Reshaping a minibinder against a HIT domain-containing protein

The binder covers a helix and neighboring loops on its target, a HIT domain-containing protein. This surface mixes nonpolar side chains with glycines, which leave the backbone accessible, and positively charged arginines.

The target sequence: MTCIFCQIAADQLPSAMVYRDPYCMAFMDVHPLGQGHLLLIPLAHVEKLEQLPTVVRQHLYQVFDTLLAAQRRAGFGVEGTHLIVNDGKATNQHIPHAHLHLVPRQRGDGLGFGMRMFMHFTGIFGRRTPLETLRRQALVIAAELDPQALENLAHRTSQLRAESA

The starting binder, 79 residues long: SDIMDNPPATLAIAARTFLQYVKIFREAAKNGGKTGMPPEDLRYYERELKEFAERVKEKHPDVFNGYPDVRELLALLTQ

Computed backbone of the complex, before any changes:
């Protein structure tokens, strides 16, 4: 009935938020595949990314770039990061609200990560990480958001809102 | 969506893959090898996989009886 991501976006469910603007938000995944695992969602409830206006999808990519850099400066995914979008029924999209996974890898995690990934995307989620732990990680990542990138994103969202008015 | 809503062949393939992972992790643990998974998480996943196999037995008895990997998974996790 009610989308969990919409509830998080409406501040009706708690989250470990890293970033928010008028079009999207990013927060920590509670069943992380790796330390620092982020979700980036549009605030609009759409099942597939193609349902978003092109300019909003372009904005999400710019936010993704900013998040990835901050994630790595915070020490998550220095050796590599998976960007994963489960877009459509064939990908076992579990929550019908478009979301991008930013999944950091750690050196030496390969076998355990493979198991976690396979189980996660077949519907068997890992242990839930306590919210307080996730919030501490979120603060570390948020502190690494580049001020210039944040200024550029704010300018872009202002332009998008002005064009819609 | 519930993993149990998948077609029989999908459940059988999943069970085979789960069985392989359990065997690999248990063998690595016996030999002092690193798995990249804390022991408490491995115990958690084994419990979840046992429940998966039990649910297949209950909700898809044709799959349970027709595919040895599901039965072997449950047997392995029940010892």
């Amino acid at each position: 009935m009610t989308c969990i991501f919409c509830q998080i976006a409406a501040d009706q469910l708690p989250s470990a938020m890293v970033y928010r603007d008028p079009y999207c938000m990013a927060f920590m995944d509670v069943h992380p595949l790796g330390q620092g695992h982020l979700l980036l969602i549009p605030l609009a409830h759409v099942e597939k990314l193609e349902q978003l206006p092109t300019v909003v999808r372009q904005h999400l990519y710019q936010v993704f770039d900013t998040l990835l850099a901050a994630q790595r400066r915070a020490g998550f995914g220095v050796e590599g990061t998976h960007l994963i979008v489960n877009d459509g029924k064939a990908t076992n999209q579990h929550i019908p609200h478009a979301h991008l996974h930013l999944v950091p890898r750690q050196r030496g995690d390969g076998l355990g990560f493979g198991m976690r990934m396979f189980m996660h995307f077949t519907g068997i989620f890992g242990r839930r990480t306590p919210l307080e732990t996730l919030r501490r990680q979120a603060l570390v990542i948020a502190a690494e958001l580049d001020p210039q990138a944040l200024e550029n994103l704010a300018h872009r969202t202002s332009q998008l809102r002005a064009e819609s008015a | 969506s519930d993993i149990m809503d998948n077609p029989p062949a999908t459940l059988a393939i999943a069970a085979r893959t789960f069985l392989q992972y359990v065997k690999i992790f248990r063998e690595a643990a016996k030999n002092g090898g690193k798995t990249g998974m804390p022991p408490e998480d491995l115990r958690y996943y084994e419990r979840e996989l046992k429940e998966f196999a039990e649910r297949v037995k209950e909700k898809h008895p044709d799959v349970f009886n027709g595919y040895p990997d599901v039965r072997e998974l449950l047997a392995l996790l029940t010892q």

None of these binders has been made or assayed; all structures and outcomes are predictions. The binder meets the target with two helices and the loop between them. Each mutant is compared with the parent sequence, meaning the best design so far, and its mutations carry forward only where stated.

1. What happens with valine in place of Phe18, in the first helix, and glutamine in place of Gly36, in the loop? Predicted affinity falls sharply. In the parent sequence, Phe18 rests against the target's Phe118, Met119 and Ile124, while the Gly36 backbone hydrogen-bonds to target Arg116. The mutant cannot be placed reliably. Valine may be too short for that nonpolar patch, or the loop may need glycine's flexibility.

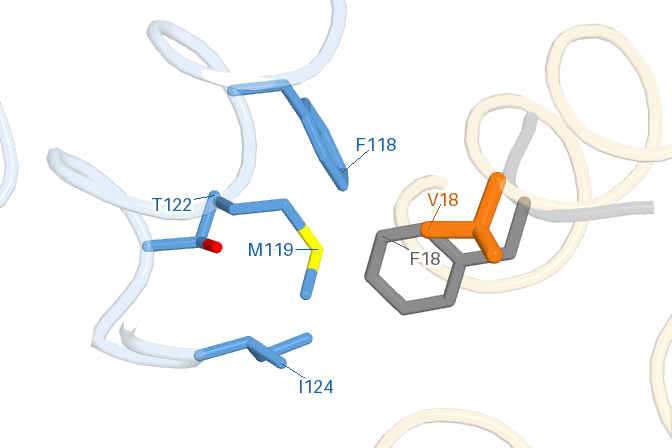
Valine in place of Phe18 near target Phe118, Met119 and Ile124, with the old side chain gray, the new one orange and target residues blue. Throughout, dashed lines are the polar contacts of just the one model drawn; the discussion ignores those that don't recur across predictions.

2. How does the first helix respond to isoleucine in place of Thr17 and methionine in place of Phe18? The pair is predicted to destabilize the complex greatly. Both original residues touch target Phe118, and the mutant's arrangement is uncertain. Reshaping two neighbors may spoil the fit around that ring, though neither mutation can be blamed alone.

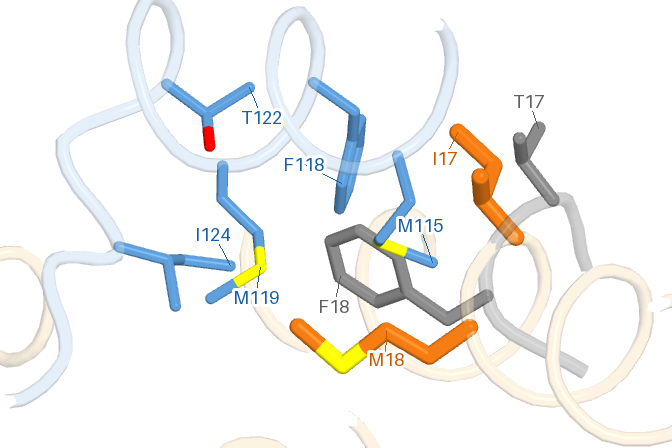
Isoleucine in place of Thr17 and methionine in place of Phe18, near target Met115, Phe118 and Met119.

3. What about methionine in place of Phe18 with phenylalanine in place of Tyr21? This is predicted to weaken binding. Tyr21, in the first helix, lies over target Gly114 and Met115 and hydrogen-bonds to the Gly114 backbone. Phenylalanine lacks the hydroxyl for that bond, but without a dependable model of the mutant complex the cause stays open.

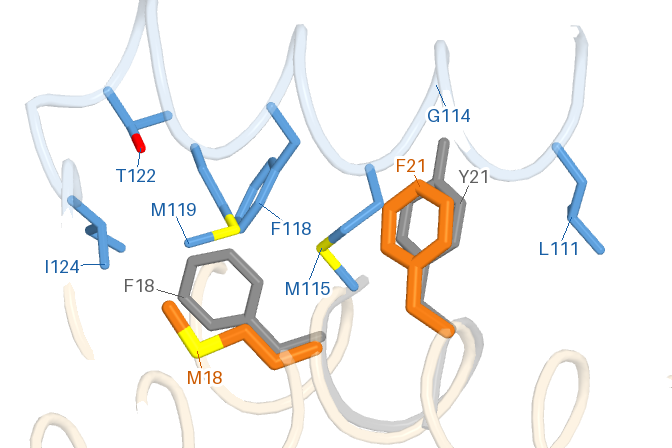
Methionine in place of Phe18 and phenylalanine in place of Tyr21, near target Gly114, Met115, Phe118 and Met119.

4. And methionine in place of Phe18 with alanine in place of Ile24, also in the first helix? Predicted affinity rises. Met18 keeps only the contact with target Met119, but Ala24 settles against target Leu111, which isoleucine merely grazes, and the binder's Tyr21 now reaches Leu111 too. The smaller side chain may let the helix sit closer. Both mutations enter the parent sequence.

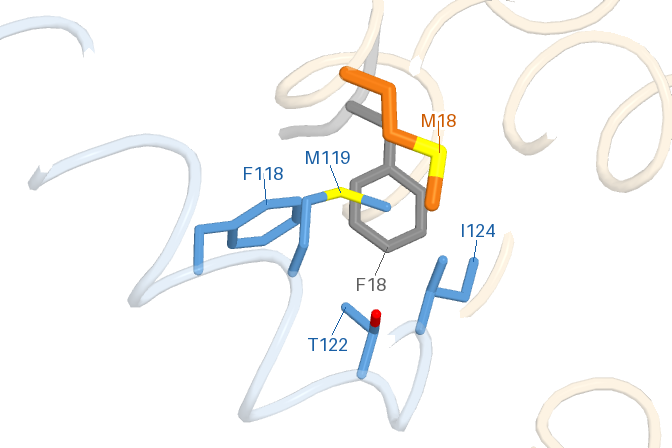
Methionine in place of Phe18, beside target Phe118, Met119, Thr122 and Ile124.

5. What follows from valine in place of Ala24 and aspartate in place of the loop's Met37? The change is computed to be highly unfavorable. Ala24 touches target Leu111, and Met37 covers target Gly112, Met115 and Arg116. No trustworthy arrangement emerges for the mutant. Valine may crowd the leucine, and the short, charged aspartate is probably a poor substitute for methionine's nonpolar reach.

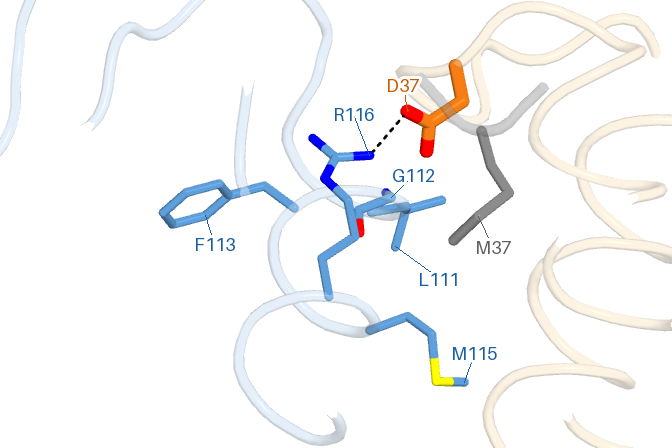
Aspartate in place of Met37, near target Gly112, Met115 and Arg116.

6. How does the binder fare with arginine in place of Phe25 and tyrosine in place of Thr35? These are predicted to diminish binding severely. Phe25, in the first helix, covers target Leu111, Gly112 and Met115; Thr35, in the loop, touches Leu111 and pairs its backbone with that of Gly112. The new contacts are unresolved, but charge and added bulk plausibly suit this close, nonpolar fit poorly.

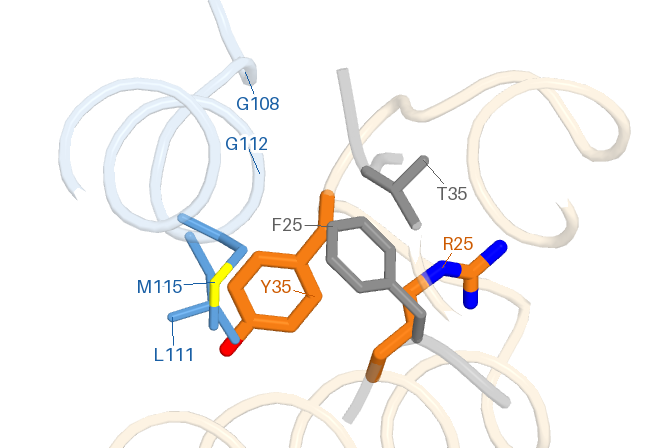
Arginine in place of Phe25 and tyrosine in place of Thr35, near target Leu111, Gly112 and Met115.

7. What comes of isoleucine in place of Ala24 and serine in place of the loop's Lys34? Predicted affinity hardly moves. Ile24 only brushes target Leu111, and the binder's Tyr21 loses its contact there. Lys34 skims target Gly108, whereas serine has no lasting partner. The contacts do not explain why the lost packing costs so little.

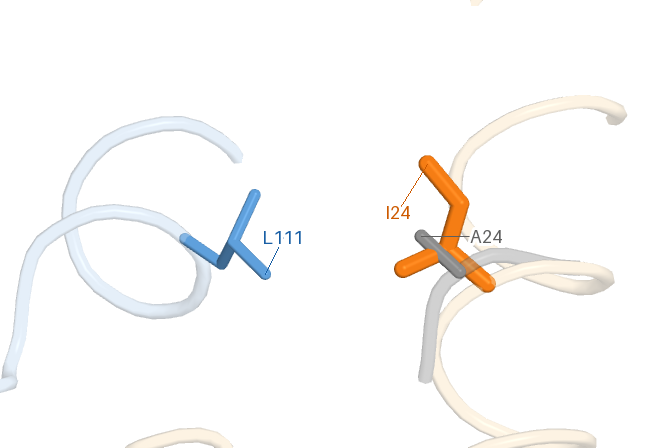
Isoleucine in place of Ala24, beside target Leu111.

8. What is the effect of tyrosine in place of Phe25 and, in the second helix, tryptophan in place of Tyr45? Together they are predicted to weaken binding greatly. Tyr25 keeps target Leu111 and Met115 but loses Gly112. Trp45 retains tyrosine's contacts with target Met115, Arg116, Met119 and Gly126, and adds Ile124 and Phe125. Wider contact need not mean better fit: the new hydroxyl may be costly to bury, or the larger ring may strain the interface.

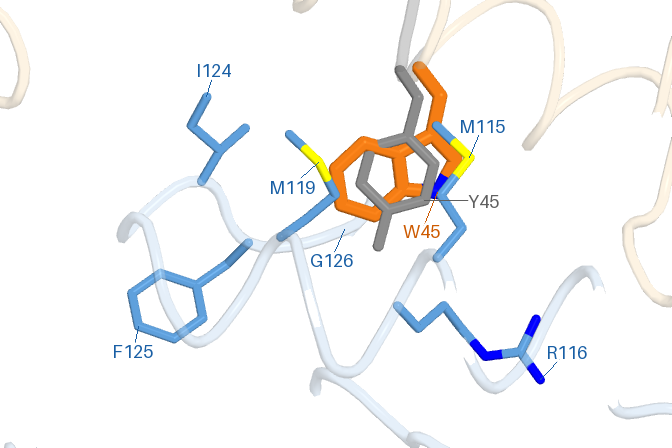
Tryptophan in place of Tyr45, among target Met115, Arg116, Met119, Ile124, Phe125 and Gly126.

9. What if the second helix takes glutamate in place of Tyr44 and methionine in place of Leu49? This is predicted to stabilize the complex. Glu44 stays against target Gly126 and Arg127 but gives up tyrosine's hydrogen bond to the target's Phe125 backbone. The binder's Tyr45 now bonds to that backbone and to target His120, while Met49, like leucine, touches target Met119. The gain may come from a better seated Tyr45, or from negative charge near Arg127. Both mutations carry forward.

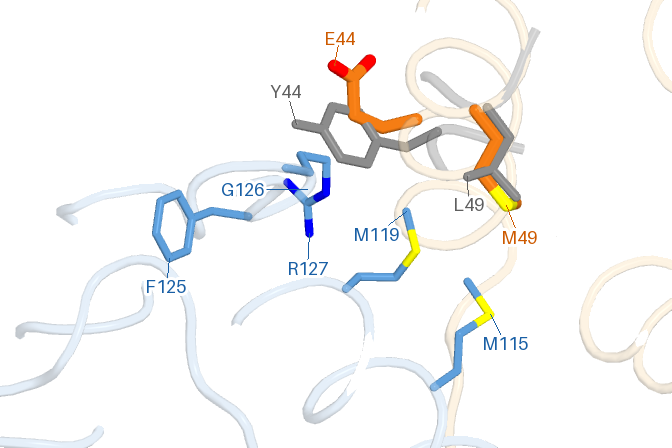
Glutamate in place of Tyr44 and methionine in place of Leu49, near target Met119, Phe125, Gly126 and Arg127.

10. How do glutamate in place of Met37 and glutamine in place of the second helix's Asp41 compare? Predicted affinity falls steeply. Glu37 gains a salt bridge to target Arg116 but leaves Met115, and Gln41 forfeits aspartate's bridges to target Arg116 and Arg127. The binder's Met18 and Thr35 also lose contacts. A new bridge from Glu44 to target Arg127 apparently cannot repay these losses.

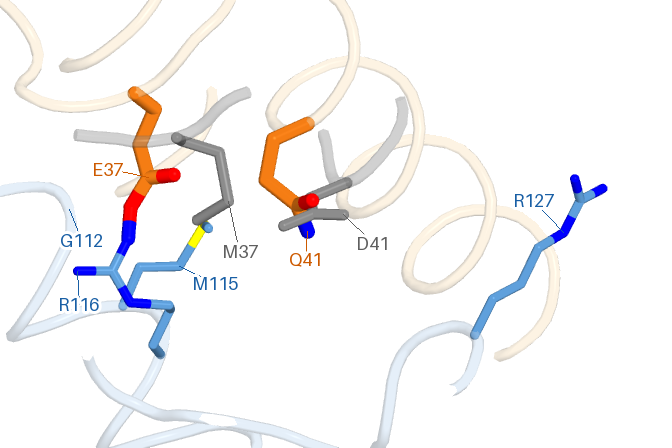
Glutamate in place of Met37 and glutamine in place of Asp41, near target Met115, Arg116 and Arg127.

11. What do tryptophan in place of Leu42 and tyrosine in place of Glu44 do in the second helix? Computed binding is essentially unchanged. Trp42 leans on target Met115, which leucine scarcely reaches, and Tyr44 remains against target Gly126 and Arg127. However, the binder's Tyr45 loses its hydrogen bonds to target His120 and Phe125, so gain and loss may cancel.

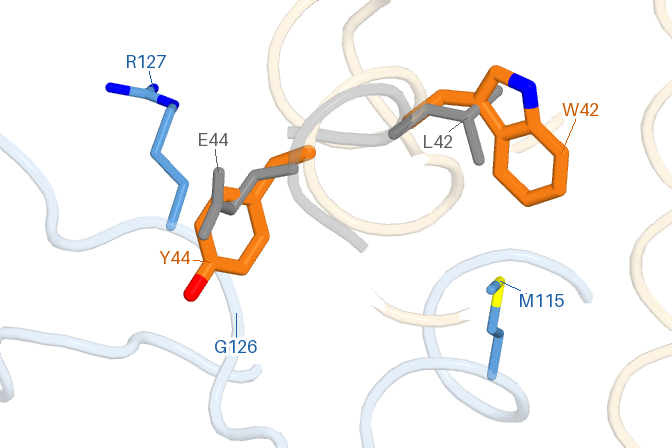
Tryptophan in place of Leu42 and tyrosine in place of Glu44, near target Met115, Gly126 and Arg127.

12. What does tryptophan in place of Thr17 do alone? It is predicted to diminish binding. Either residue touches target Phe118, and the binder's Leu42 gains contact with target Met115, so the contacts offer no clear cause. Tryptophan may simply be too bulky here.

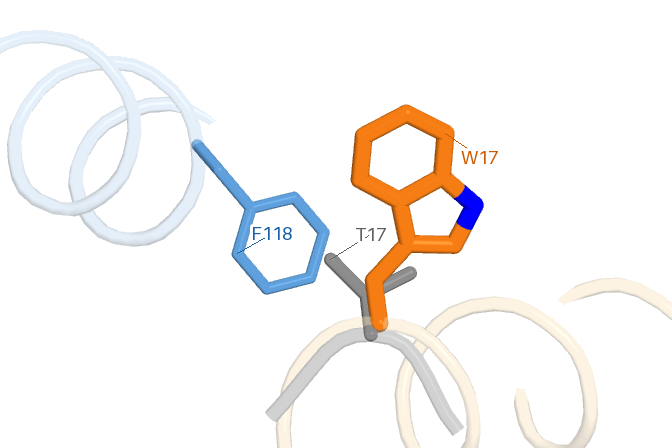
Tryptophan in place of Thr17, beside target Phe118.

13. How about phenylalanine in place of Leu42 and tyrosine in place of Met49? The combination is computed to be strongly unfavorable. In the parent sequence, Leu42 just reaches target Met115 and Met49 rests on target Met119. The mutant has no well-defined position on the target. Since position 42 accepts tryptophan in mutant 11, the rigid, more polar tyrosine at 49 is the likelier cause.

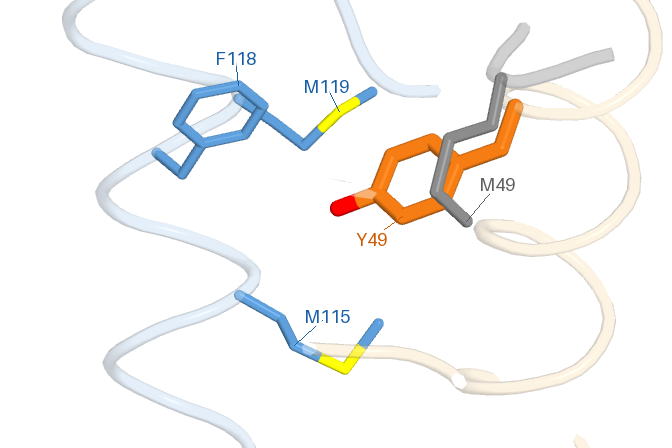
Tyrosine in place of Met49, near target Met115, Phe118 and Met119.

14. What results from isoleucine in place of Ala14, in the first helix? The mutation is predicted to boost binding. Alanine hardly reaches target Phe118, whereas isoleucine fits against both Phe118 and Thr122, probably filling space that a methyl group leaves empty. Ile14 joins the parent sequence.

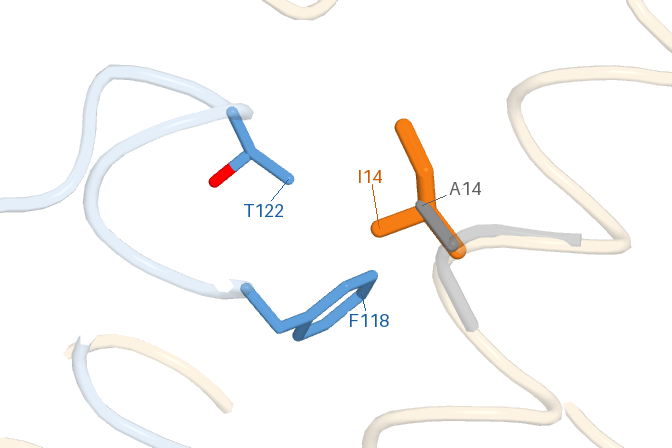
Isoleucine in place of Ala14, beside target Phe118 and Thr122.

15. What happens with phenylalanine in place of Tyr21 and lysine in place of the second helix's Glu40? Predicted affinity stays about level. Phe21 still covers target Leu111, Gly114, Met115 and Phe118, without tyrosine's hydrogen bonds to the Gly114 and Met115 backbone. Lys40 still touches target Arg127, without the salt bridge. These polar links seem dispensable in this setting.

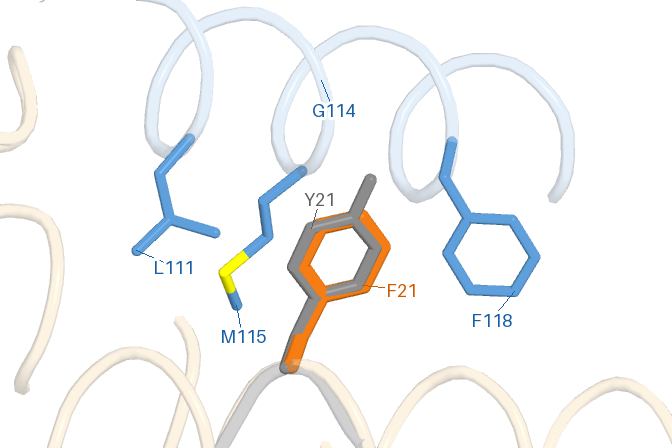
Phenylalanine in place of Tyr21, among target Leu111, Gly114, Met115 and Phe118.

The best design overall is mutant 14, which carries Ile14, Met18, Ala24, Glu44 and Met49. It is predicted to bind far more strongly than the starting binder, and its interface is modelled with confidence.

Its sequence: SDIMDNPPATLAIIARTMLQYVKAFREAAKNGGKTGMPPEDLREYEREMKEFAERVKEKHPDVFNGYPDVRELLALLTQ

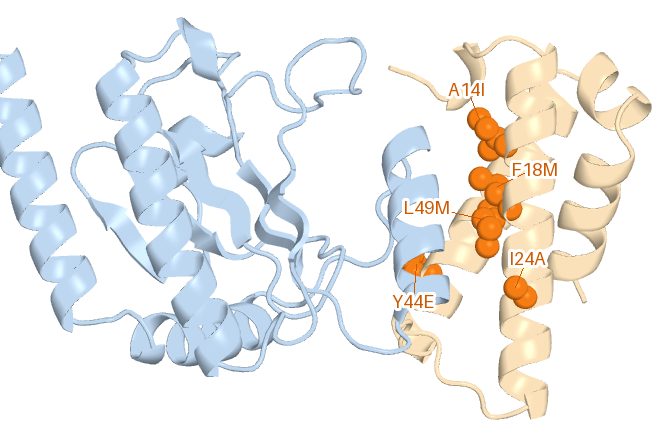
The whole final complex, with the target pale blue, the binder pale orange and side chains that differ from the start as orange spheres.

The predictions favor a binder that closely covers the target's Leu111, Met115, Phe118 and Met119. In the binder's first helix, that means isoleucine at 14, a modest side chain at 17, aromatic rings at 21 and 25, and methionine at 18 paired with alanine at 24. In the loop, they favor keeping Gly36, nonpolar Met37 and the backbone bond from Thr35 to target Gly112. In the second helix, they favor Asp41 bridging target Arg116 and Arg127, Tyr45 bonding to target His120 and the Phe125 backbone, and glutamate at 44 together with flexible methionine at 49.

They disfavor tryptophan at binder position 17. Less certainly, because these mutations come in pairs, they also disfavor isoleucine at 17, valine at 18, polar or charged groups at 25 and 37, loss of the charge at 41, and larger side chains at 35, 45 and 49.